Student: What surface does the binder cover on this target, a sulfotransferase domain-containing protein from Sphingomonadales?

The target sequence: MADLASPPADAAPDGITWLASFPKSGNTWTRILLSNLIAPDGVDDEHFASLSGSISSNRAGFDTITGLPSSDLTDDEIDLLRPACYRENAKLAQQRLFVKVHDGYHDNGNGDAIFPGDCSFGAIYLVRHPFDVAVSYANHQGHDNFDKIVKQMNNLDHIMAGGSKNQLRQRTLGWSGHYLSWHRQDAIPMLTVRYEDMLADTAACLKRMATFLRLPEKDDDAAIAHAVAESQFEKLRAKEDRSGFRERPEKTERFFRAGRAGDGWEMLNNEQREALCNANRDVMEELGYTP

The starting minibinder, 90 residues long: MVEEISDEELERKFKVYMSVAGPVHASLPSVSNATLKDLFHQNIQYKKKIDAGEGDQDENKKMYDLLVEVFRAMYYDPKLVQKALKKLNQ

The two are predicted to dock like this:
């Protein structure tokens, strides 16, 4: 996939930049890379925590903006207010907002897009080999039941959170549905970046993202190199891994040249790999992912 | 003693809510924006009293639930709003 376009001139210049991905596809890494590029002097535990709290499903943020506590609303009623909530967030922001999204791109019950184009600058869409997603997502859930994760990834009706949980309902649409929903919408300009390409050449990917976002740092190779160095996986694990989950860097040369999975190949059994490939073949082929 | 929401903050929150509720409200001209905004203000203040443990908690909860019913009914149709307002005024 190539980055060929910046957001159009009529995009909201101070609008939200969505960092959209199915879970466990490099979203946190990307946020930290961008933070270290844009605000290198302000990268400390407080800035890291503040950036990490910018997720579209944050219940407390929703409650603060709307004045109607989400606990008294159904998930469908919450979704009616979410577009207005993001518009207000964008209006109140003094600078560009980076907002993490694990929802697929979808409409609420009124037919309005949850993520409205008129408050959006653009989206960075992150994608990762589904075998590695499956293993990472199981580890994130605190278990190694890969059959459960494969079912979730292959389920167009898969949802996360909602109800009484700390996060609002997120409709993921499954692994392929998530990708297709974001790539079939035309309201928000997008750049797609594979996790494996970030492992192979992080600086090149960060430069592509900076160029897409029209950041002045796009032409500052020293700033890019510094952000990459400050965002290395071991540093991120030390800061982020309060839940006990572990993510290991995959071997870069193998991913870059073959489109193959990393550790996910060996950790999934044949039936689990086949189930992922059968359900997700078309999207895997489009992205250059092989079994 | 719970703090009163500022006029600016109330206006912002109410505008967010009305962006969704406007179509049903337009079908219900007997209830002005000013009346709805005042009820919205009361709803916020009752919630604060509940959270702070101030005042008569049974009455606070009763009033809060009635007001929430009004604001949720605005997502659906004017007949539900009228029904909810009758309960509130009893």
């Amino acid at each position: 996939m190539a980055d060929l376009a910046s957001p159009p001139a009529d995009a909201a210049p101070d609008g939200i930049t969505w960092l959209a991905s199915f879970p466990k596809s490099g979203n946190t890494w990307t946020r930290i890379l961008l933070s270290n590029l844009i605000a290198p002097d302000g990268v400390d535990d407080e800035h890291f925590a503040s950036l990490s709290g910018s997720i579209s499903s944050n219940r407390a943020g929703f409650d603060t903006i709307t004045g109607l506590p989400s606990s008294d609303l159904t998930d469908d009623e919450i979704d009616l207010l979410r577009p207005a909530c993001y518009r207000e967030n964008a209006k109140l922001a003094q600078q560009r907002l980076f907002v993490k999204v694990h929802d697929g791109y979808h409409d609420n019950g009124n037919g309005d897009a949850i993520f409205p184009g008129d408050c959006s600058f653009g989206a960075i869409y992150l994608v990762r080999h589904p075998f590695d997603v499956a293993v990472s997502y199981a580890n994130h859930q605190g278990h190694d039941n890969f059959d459960k994760i494969v079912k979730q990834m292959n389920n167009l009706d898969h949802i996360m959170a909602g109800g009484s949980k700390n996060q609002l309902r997120q409709r993921t649409l499954g692994w392929s549905g998530h990708y297709l929903s974001w790539h079939r919408q035309d309201a928000i300009p997008m750049l797609t970046v594979r996790y494996e390409d970030m492992l192979a050449d992080t600086a090149a990917c960060l430069k592509r993202m900076a160029t897409f976002l029209r950041l002045p740092e796009k032409d500052d190779d020293a700033a890019i190199a510094h952000a990459v160095a400050e965002s290395q996986f071991e540093k991120l694990r030390a800061k982020e891994d309060r839940s006990g989950f572990r993510e290991r860097p995959e071997k870069t040369e193998r991913f870059f040249r073959a489109g193959r999975a990393g550790d996910g190949w060996e950790m999934l059994n044949n039936e689990q790999r086949e189930a992922l490939c059968n359900a997700n073949r078309d999207v895997m082929e489009e992205l250059g992912y092989t079994p | 003693m719970v703090e009163e929401i500022s006029d600016e903050e109330l206006e912002r929150k109410f505008k967010v809510y009305m962006s969704v509720a406007g179509p049903v409200h337009a079908s219900l001209p007997s209830v002005s924006n000013a009346t709805l905004k005042d009820l919205f203000h009361q709803n916020i203040q009752y919630k604060k009293k509940i959270d702070a443990g101030e005042g008569d908690q049974d009455e606070n909860k009763k009033m809060y639930d009635l007001l929430v019913e009004v604001f949720r009914a605005m997502y659906y149709d004017p007949k539900l709003v009228q029904k909810a307002l009758k309960k509130l005024n009893q």

Tutor: It covers a patch of helices and loops running roughly from target Thr64 to Leu92. There the target offers nonpolar side chains at Leu68, Pro69, Leu73, Leu80 and Leu81, interspersed with the acidic Asp72, Glu77 and Glu88. Three binder helices meet this surface. All structures and outcomes here are computed predictions, with no experimental check. Each step is compared with the incumbent, the best design so far.

Student: The first step swaps binder Lys47 to Arg and Phe71 to Glu. The lysine rests on target Pro69, and the phenylalanine grazes target Leu68. What happens?

Tutor: Computed binding goes down sharply. Arg47 keeps Pro69 and hydrogen-bonds to the backbone of target Gly67, while Glu71 lies against Leu68. The binder shifts, gaining contacts around target Ala84, Cys85 and Glu88, but its Lys13 loses hold of target Thr64, Thr66 and Gly67. A charge against leucine may be costly, though neither swap is isolated.

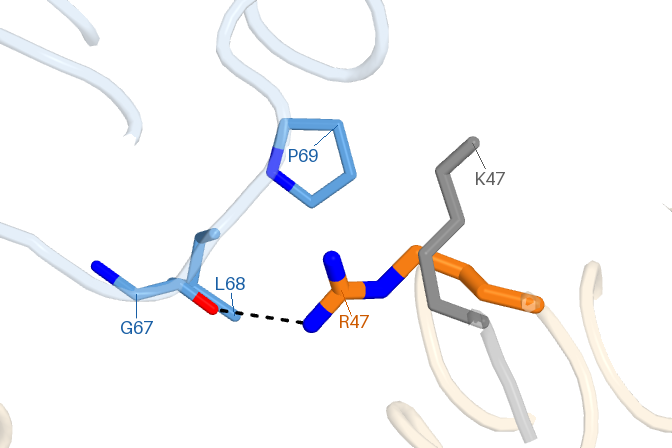
Binder Lys47 to Arg beside target Gly67, Leu68 and Pro69, with the old side chain gray, the new one orange and target residues blue. Throughout, dashed lines are the polar contacts of just the one model drawn; the text counts only contacts that most of the models share.

Student: Binder Val20 sits against target Leu80 and Leu81. What about Val20 to Phe?

Tutor: The predicted effect is strongly negative, and the binder has no reliable placement on the target. Both residues are nonpolar, so the likely trouble is fitting a ring into a space suited to valine.

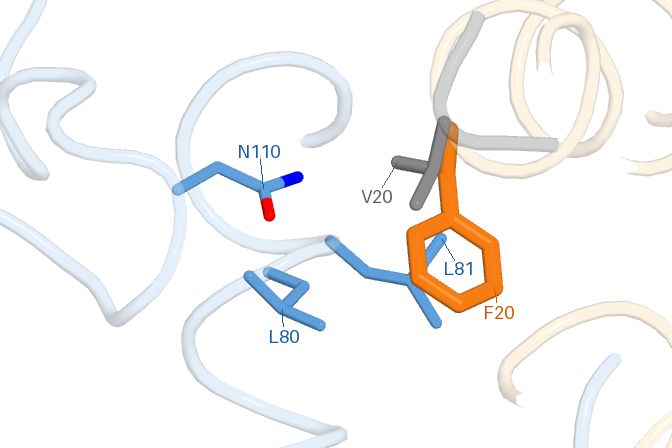
Binder Val20 to Phe, with target Leu80, Leu81 and Asn110.

Student: Next come binder Phe40 to Gln and Arg72 to His. Phe40 touches target Leu68, while Arg72 lies along target Leu73 and forms a salt bridge with target Glu77.

Tutor: The pair is predicted to be very harmful, leaving the arrangement of the complex uncertain. Glutamine is polar, and histidine is shorter than arginine and mostly uncharged. Either could spoil the old contacts, and this step cannot separate them.

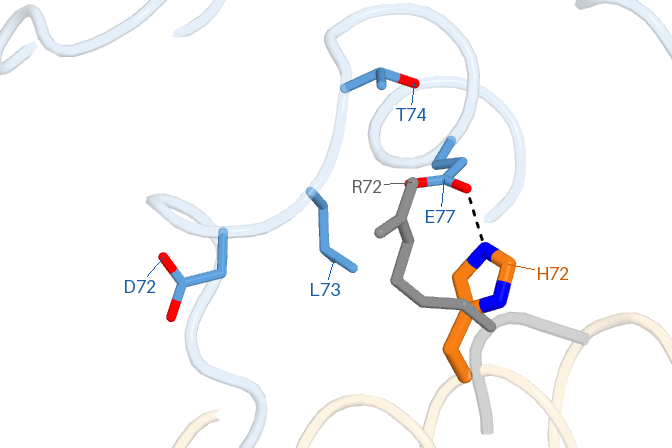
Binder Arg72 to His, with target Asp72, Leu73, Thr74 and Glu77.

Student: Binder Lys13 hydrogen-bonds to the backbone of target Thr64 and leans on Thr66 and Gly67. What if Lys13 to Ile comes with Phe40 to Leu, at the contact with target Leu68?

Tutor: Computed binding falls a long way, and no dependable complex emerges. Isoleucine's side chain cannot donate a hydrogen bond, and leucine offers less surface than phenylalanine. Both losses may contribute.

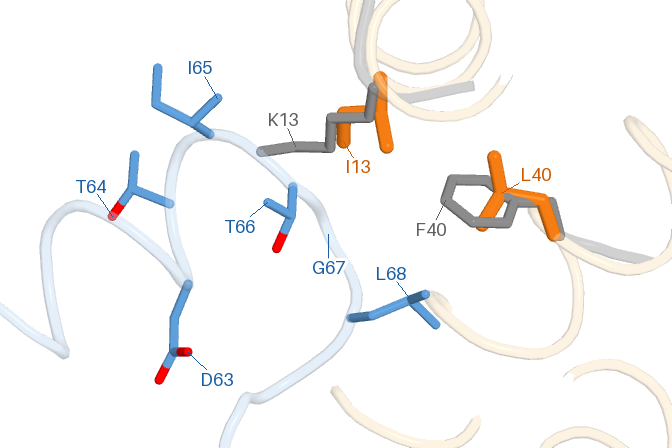
Binder Lys13 to Ile and Phe40 to Leu, overlaid on the incumbent's pose beside target Asp63 through Leu68.

Student: How does binder Tyr75 to Glu fare? The tyrosine lies across target Glu77, Leu80 and Leu81.

Tutor: It has a large negative predicted effect, with no clear docking position. Glutamate probably fails to cover the two leucines and also brings a negative charge close to Glu77.

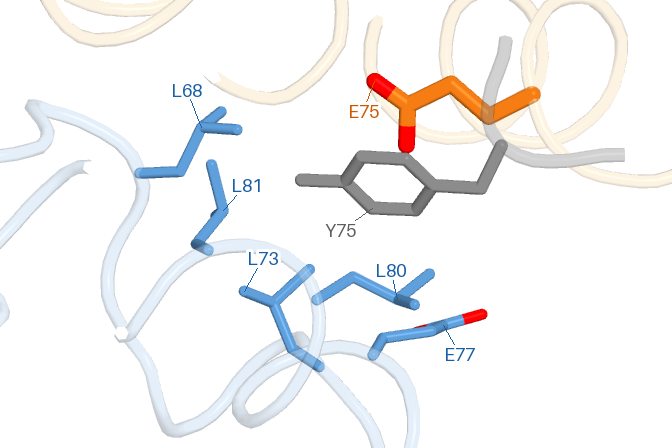
Binder Tyr75 to Glu, overlaid on the incumbent's pose near target Glu77, Leu80 and Leu81.

Student: Binder Val68 only brushes target Asp72. What does Val68 to Leu do?

Tutor: Computed binding goes up, and this variant becomes the incumbent. The new leucine settles against Asp72, and binder Lys47 gains a salt bridge to that same aspartate. The longer side chain plausibly fills space that valine leaves open. Even a charged residue has carbon atoms to pack against.

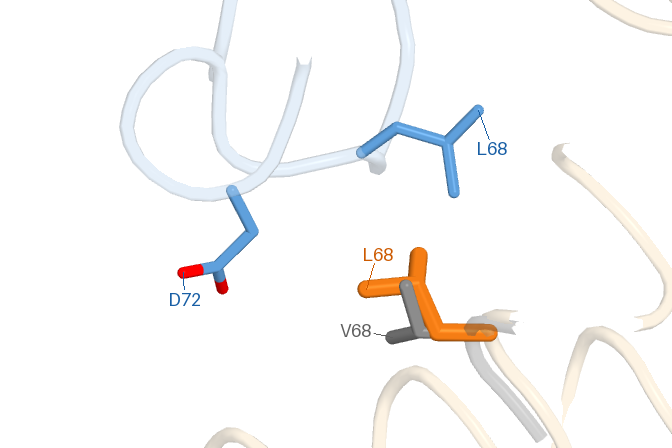
Binder Val68 to Leu, with target Leu68 and Asp72.

Student: With that leucine carried forward, the next step swaps binder Lys13 to Ala and Val16 to Ser. Lys13 still holds target Thr64, Thr66 and Gly67, and Val16 touches target Ile65, Ala84 and Glu88.

Tutor: Together they are predicted to be very harmful. Both smaller residues merely skim the target, and the hydrogen bond to Thr64 is gone, although binder Phe40 picks up target Gly67. The first helix seems to lose its grip, with each swap's share unknown.

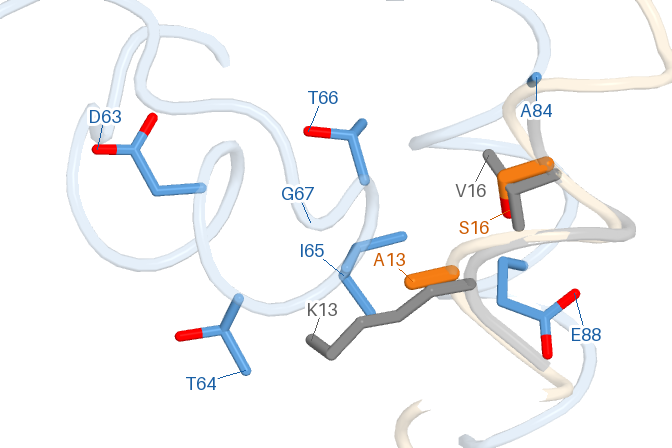
Binder Lys13 to Ala and Val16 to Ser, with target Asp63 through Gly67, Ala84 and Glu88.

Student: What about binder Arg72 to Ala alone, where the arginine meets target Leu73 and pairs with Glu77?

Tutor: Computed binding drops steeply, and the binder's position becomes uncertain. A methyl group supplies neither the reach nor the charge, which suggests that arginine's packing, its salt bridge or both are important.

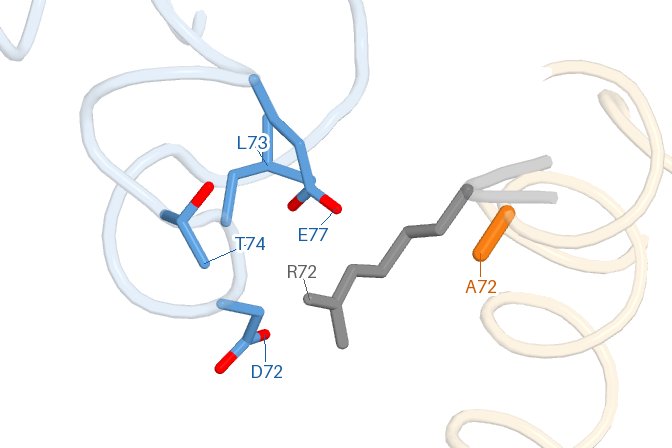
Binder Arg72 to Ala, overlaid on the incumbent's pose near target Leu73 and Glu77.

Student: And binder Phe40 to Ser, replacing the ring that rests on target Leu68?

Tutor: The predicted effect is heavily negative, with no trustworthy structure of the complex. Small, polar serine presumably leaves that leucine uncovered. Because this swap comes alone, it shows that position 40 matters to the prediction in itself.

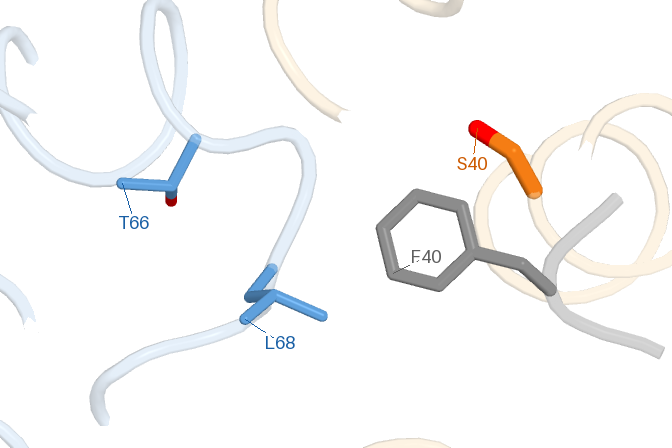
Binder Phe40 to Ser, with target Thr66 and Leu68.

Student: Another step combines Phe40 to Ser, opposite target Leu68, with binder Lys47 to Glu. In the incumbent, that lysine touches target Pro69 and forms a salt bridge with Asp72.

Tutor: Computed binding again goes far down, without a settled placement. Glutamate could be repelled by Asp72, but the serine swap alone already does great damage, so this says little about position 47.

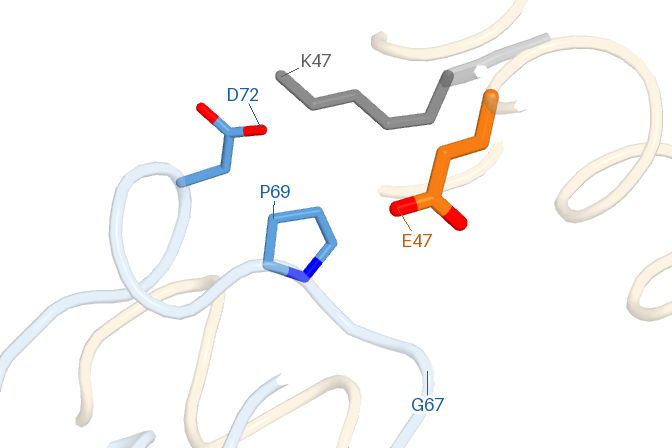
Binder Lys47 to Glu, overlaid on the incumbent's pose near target Gly67, Pro69 and Asp72.

Student: Suppose the only swap is binder Lys13 to Leu, at the contact with target Thr64, Thr66 and Gly67?

Tutor: That is predicted to be very harmful, and the new contacts cannot be read reliably. Leucine can mimic some of lysine's carbon chain, but it lacks the amino group that probably anchors this position to the target backbone.

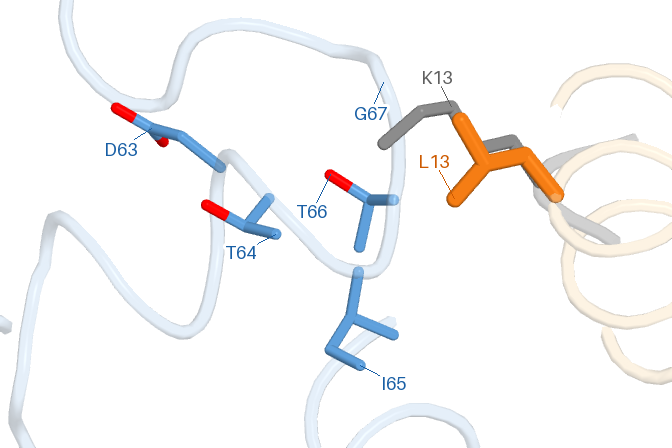
Binder Lys13 to Leu, overlaid on the incumbent's pose beside target Asp63 through Gly67.

Student: What does binder Lys13 to Phe do against those same target residues?

Tutor: It sends computed binding down by a wide margin. The ring lies on target Ile65, Thr66 and Gly67, but makes no hydrogen bond to Thr64. Binder Val16 also loses target Ile65, and binder Tyr17 loses target Leu68. Nonpolar contact apparently cannot replace what lysine provides.

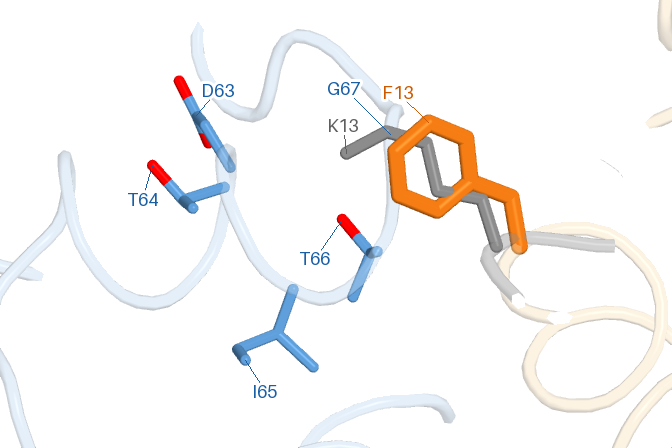
Binder Lys13 to Phe, with target Asp63 through Gly67.

Student: Back at the valine on target Leu80 and Leu81, how does binder Val20 to Leu turn out?

Tutor: The predicted effect is large and negative. Leucine touches the same two residues, so the contacts alone do not explain it. Taken with the phenylalanine result, it suggests a snug site that prefers valine's compact shape.

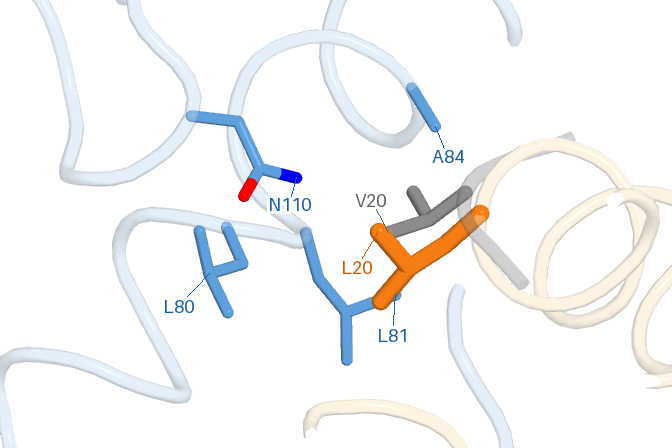
Binder Val20 to Leu, with target Leu80, Leu81, Ala84 and Asn110.

Student: Next is binder Lys47 to Gly, at the side chain that meets target Pro69 and Asp72.

Tutor: Computed binding goes down, though less severely than in the other losses so far. Glycine makes no lasting contact with the target. The missing packing and salt bridge are a likely cause, and glycine may also loosen the binder's second helix.

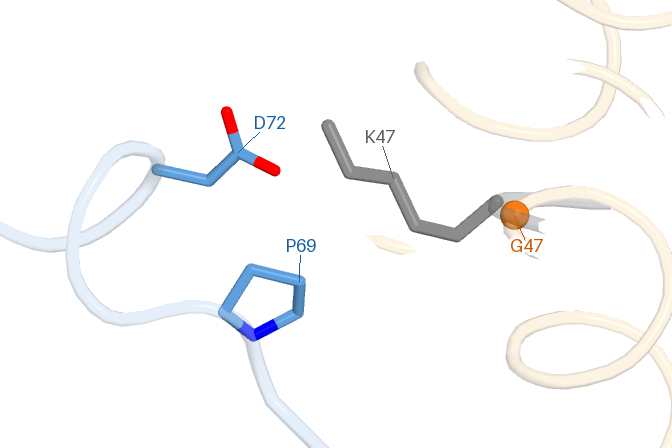
Binder Lys47 to Gly, with target Pro69 and Asp72.

Student: What about binder Tyr17 to Gly together with Tyr75 to Glu? Tyr17 touches target Leu68, and Tyr75 covers target Glu77, Leu80 and Leu81.

Tutor: The combination is predicted to be highly harmful and yields no convincing complex. Glutamate at 75 is very damaging by itself, so the cost of changing Tyr17 remains unknown.

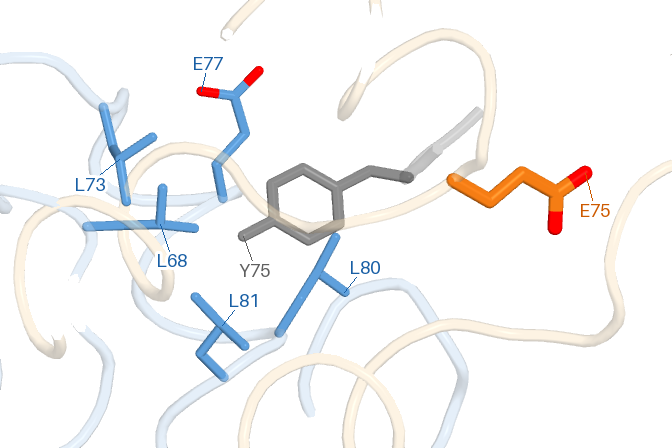
Binder Tyr75 to Glu, overlaid on the incumbent's pose with target Leu68, Leu73, Glu77, Leu80 and Leu81.

Student: And binder Lys13 to Glu, where lysine bonds to the backbone of target Thr64 and rests on Thr66 and Gly67?

Tutor: A steep fall in computed binding follows, and the docking is unresolved. Lysine most likely donates its hydrogen bond to a carbonyl oxygen. Negatively charged glutamate is itself an acceptor and cannot fill that role.

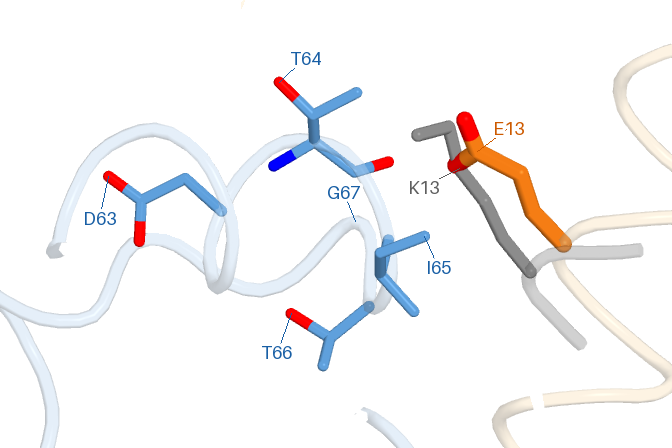
Binder Lys13 to Glu, overlaid on the incumbent's pose beside target Asp63 through Gly67.

Student: How about binder Phe71 to Leu with Tyr75 to Phe? In the incumbent, Phe71 has no consistent target contact, while Tyr75 lies on target Glu77, Leu80 and Leu81.

Tutor: The predicted effect is positive, and both swaps enter the incumbent. Phe75 keeps all three partners, and Leu71 lightly brushes target Leu68. Some contacts disappear: binder Val16 with target Ile65, binder Tyr17 with target Leu68, and the salt bridge from binder Lys47 to target Asp72. Dropping the hydroxyl may suit the leucine-rich surface, but the contacts do not clearly explain the gain, and neither swap can take the credit alone.

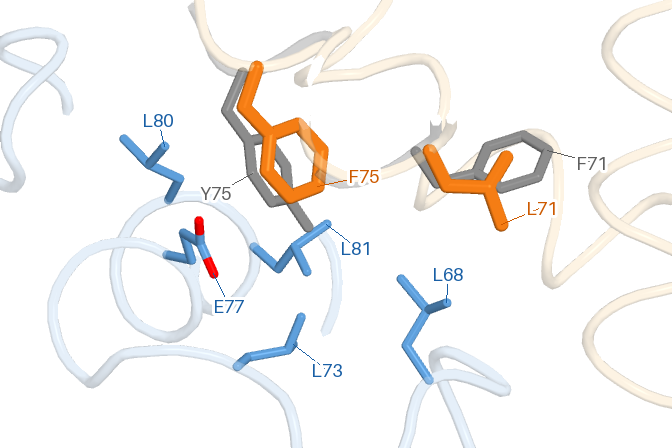
Binder Phe71 to Leu and Tyr75 to Phe, with target Leu68, Leu73, Glu77, Leu80 and Leu81.

Student: Which design comes out best overall?

Tutor: The one carrying Val68 to Leu, Phe71 to Leu and Tyr75 to Phe. Its computed binding is far better than that of the start, and its interface is predicted with confidence.

Its sequence: MVEEISDEELERKFKVYMSVAGPVHASLPSVSNATLKDLFHQNIQYKKKIDAGEGDQDENKKMYDLLLEVLRAMFYDPKLVQKALKKLNQ

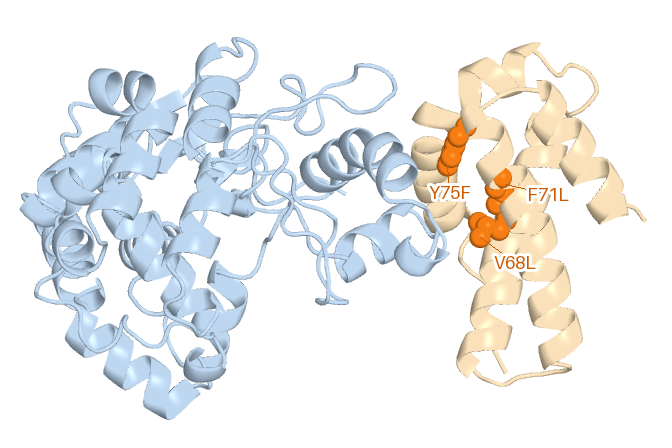
The whole final complex, with the target pale blue, the binder pale orange and the side chains that differ from the start as orange spheres.

Student: So what does this target want from a binder?

Tutor: The predictions favor well-fitted nonpolar side chains over its leucines: binder Val20 and a ring at 75 on target Leu80 and Leu81, and binder Phe40 on target Leu68. They prefer leucine to valine at binder position 68, against target Asp72, and they favor binder Leu71 and Phe75 as a pair.

They also favor long, positive side chains at particular spots: binder Lys13 at the backbone of target Thr64, binder Arg72 at target Leu73 and Glu77, and, less critically, binder Lys47 on target Pro69. Binder Tyr64 and Tyr76 hydrogen-bond to target Asp72 and Glu77 respectively, though no step tests them.

The predictions argue against nonpolar or acidic replacements at binder position 13, extra bulk at 20, a small polar residue at 40, stripping the side chain at 47 or 72, and a negative charge at 75.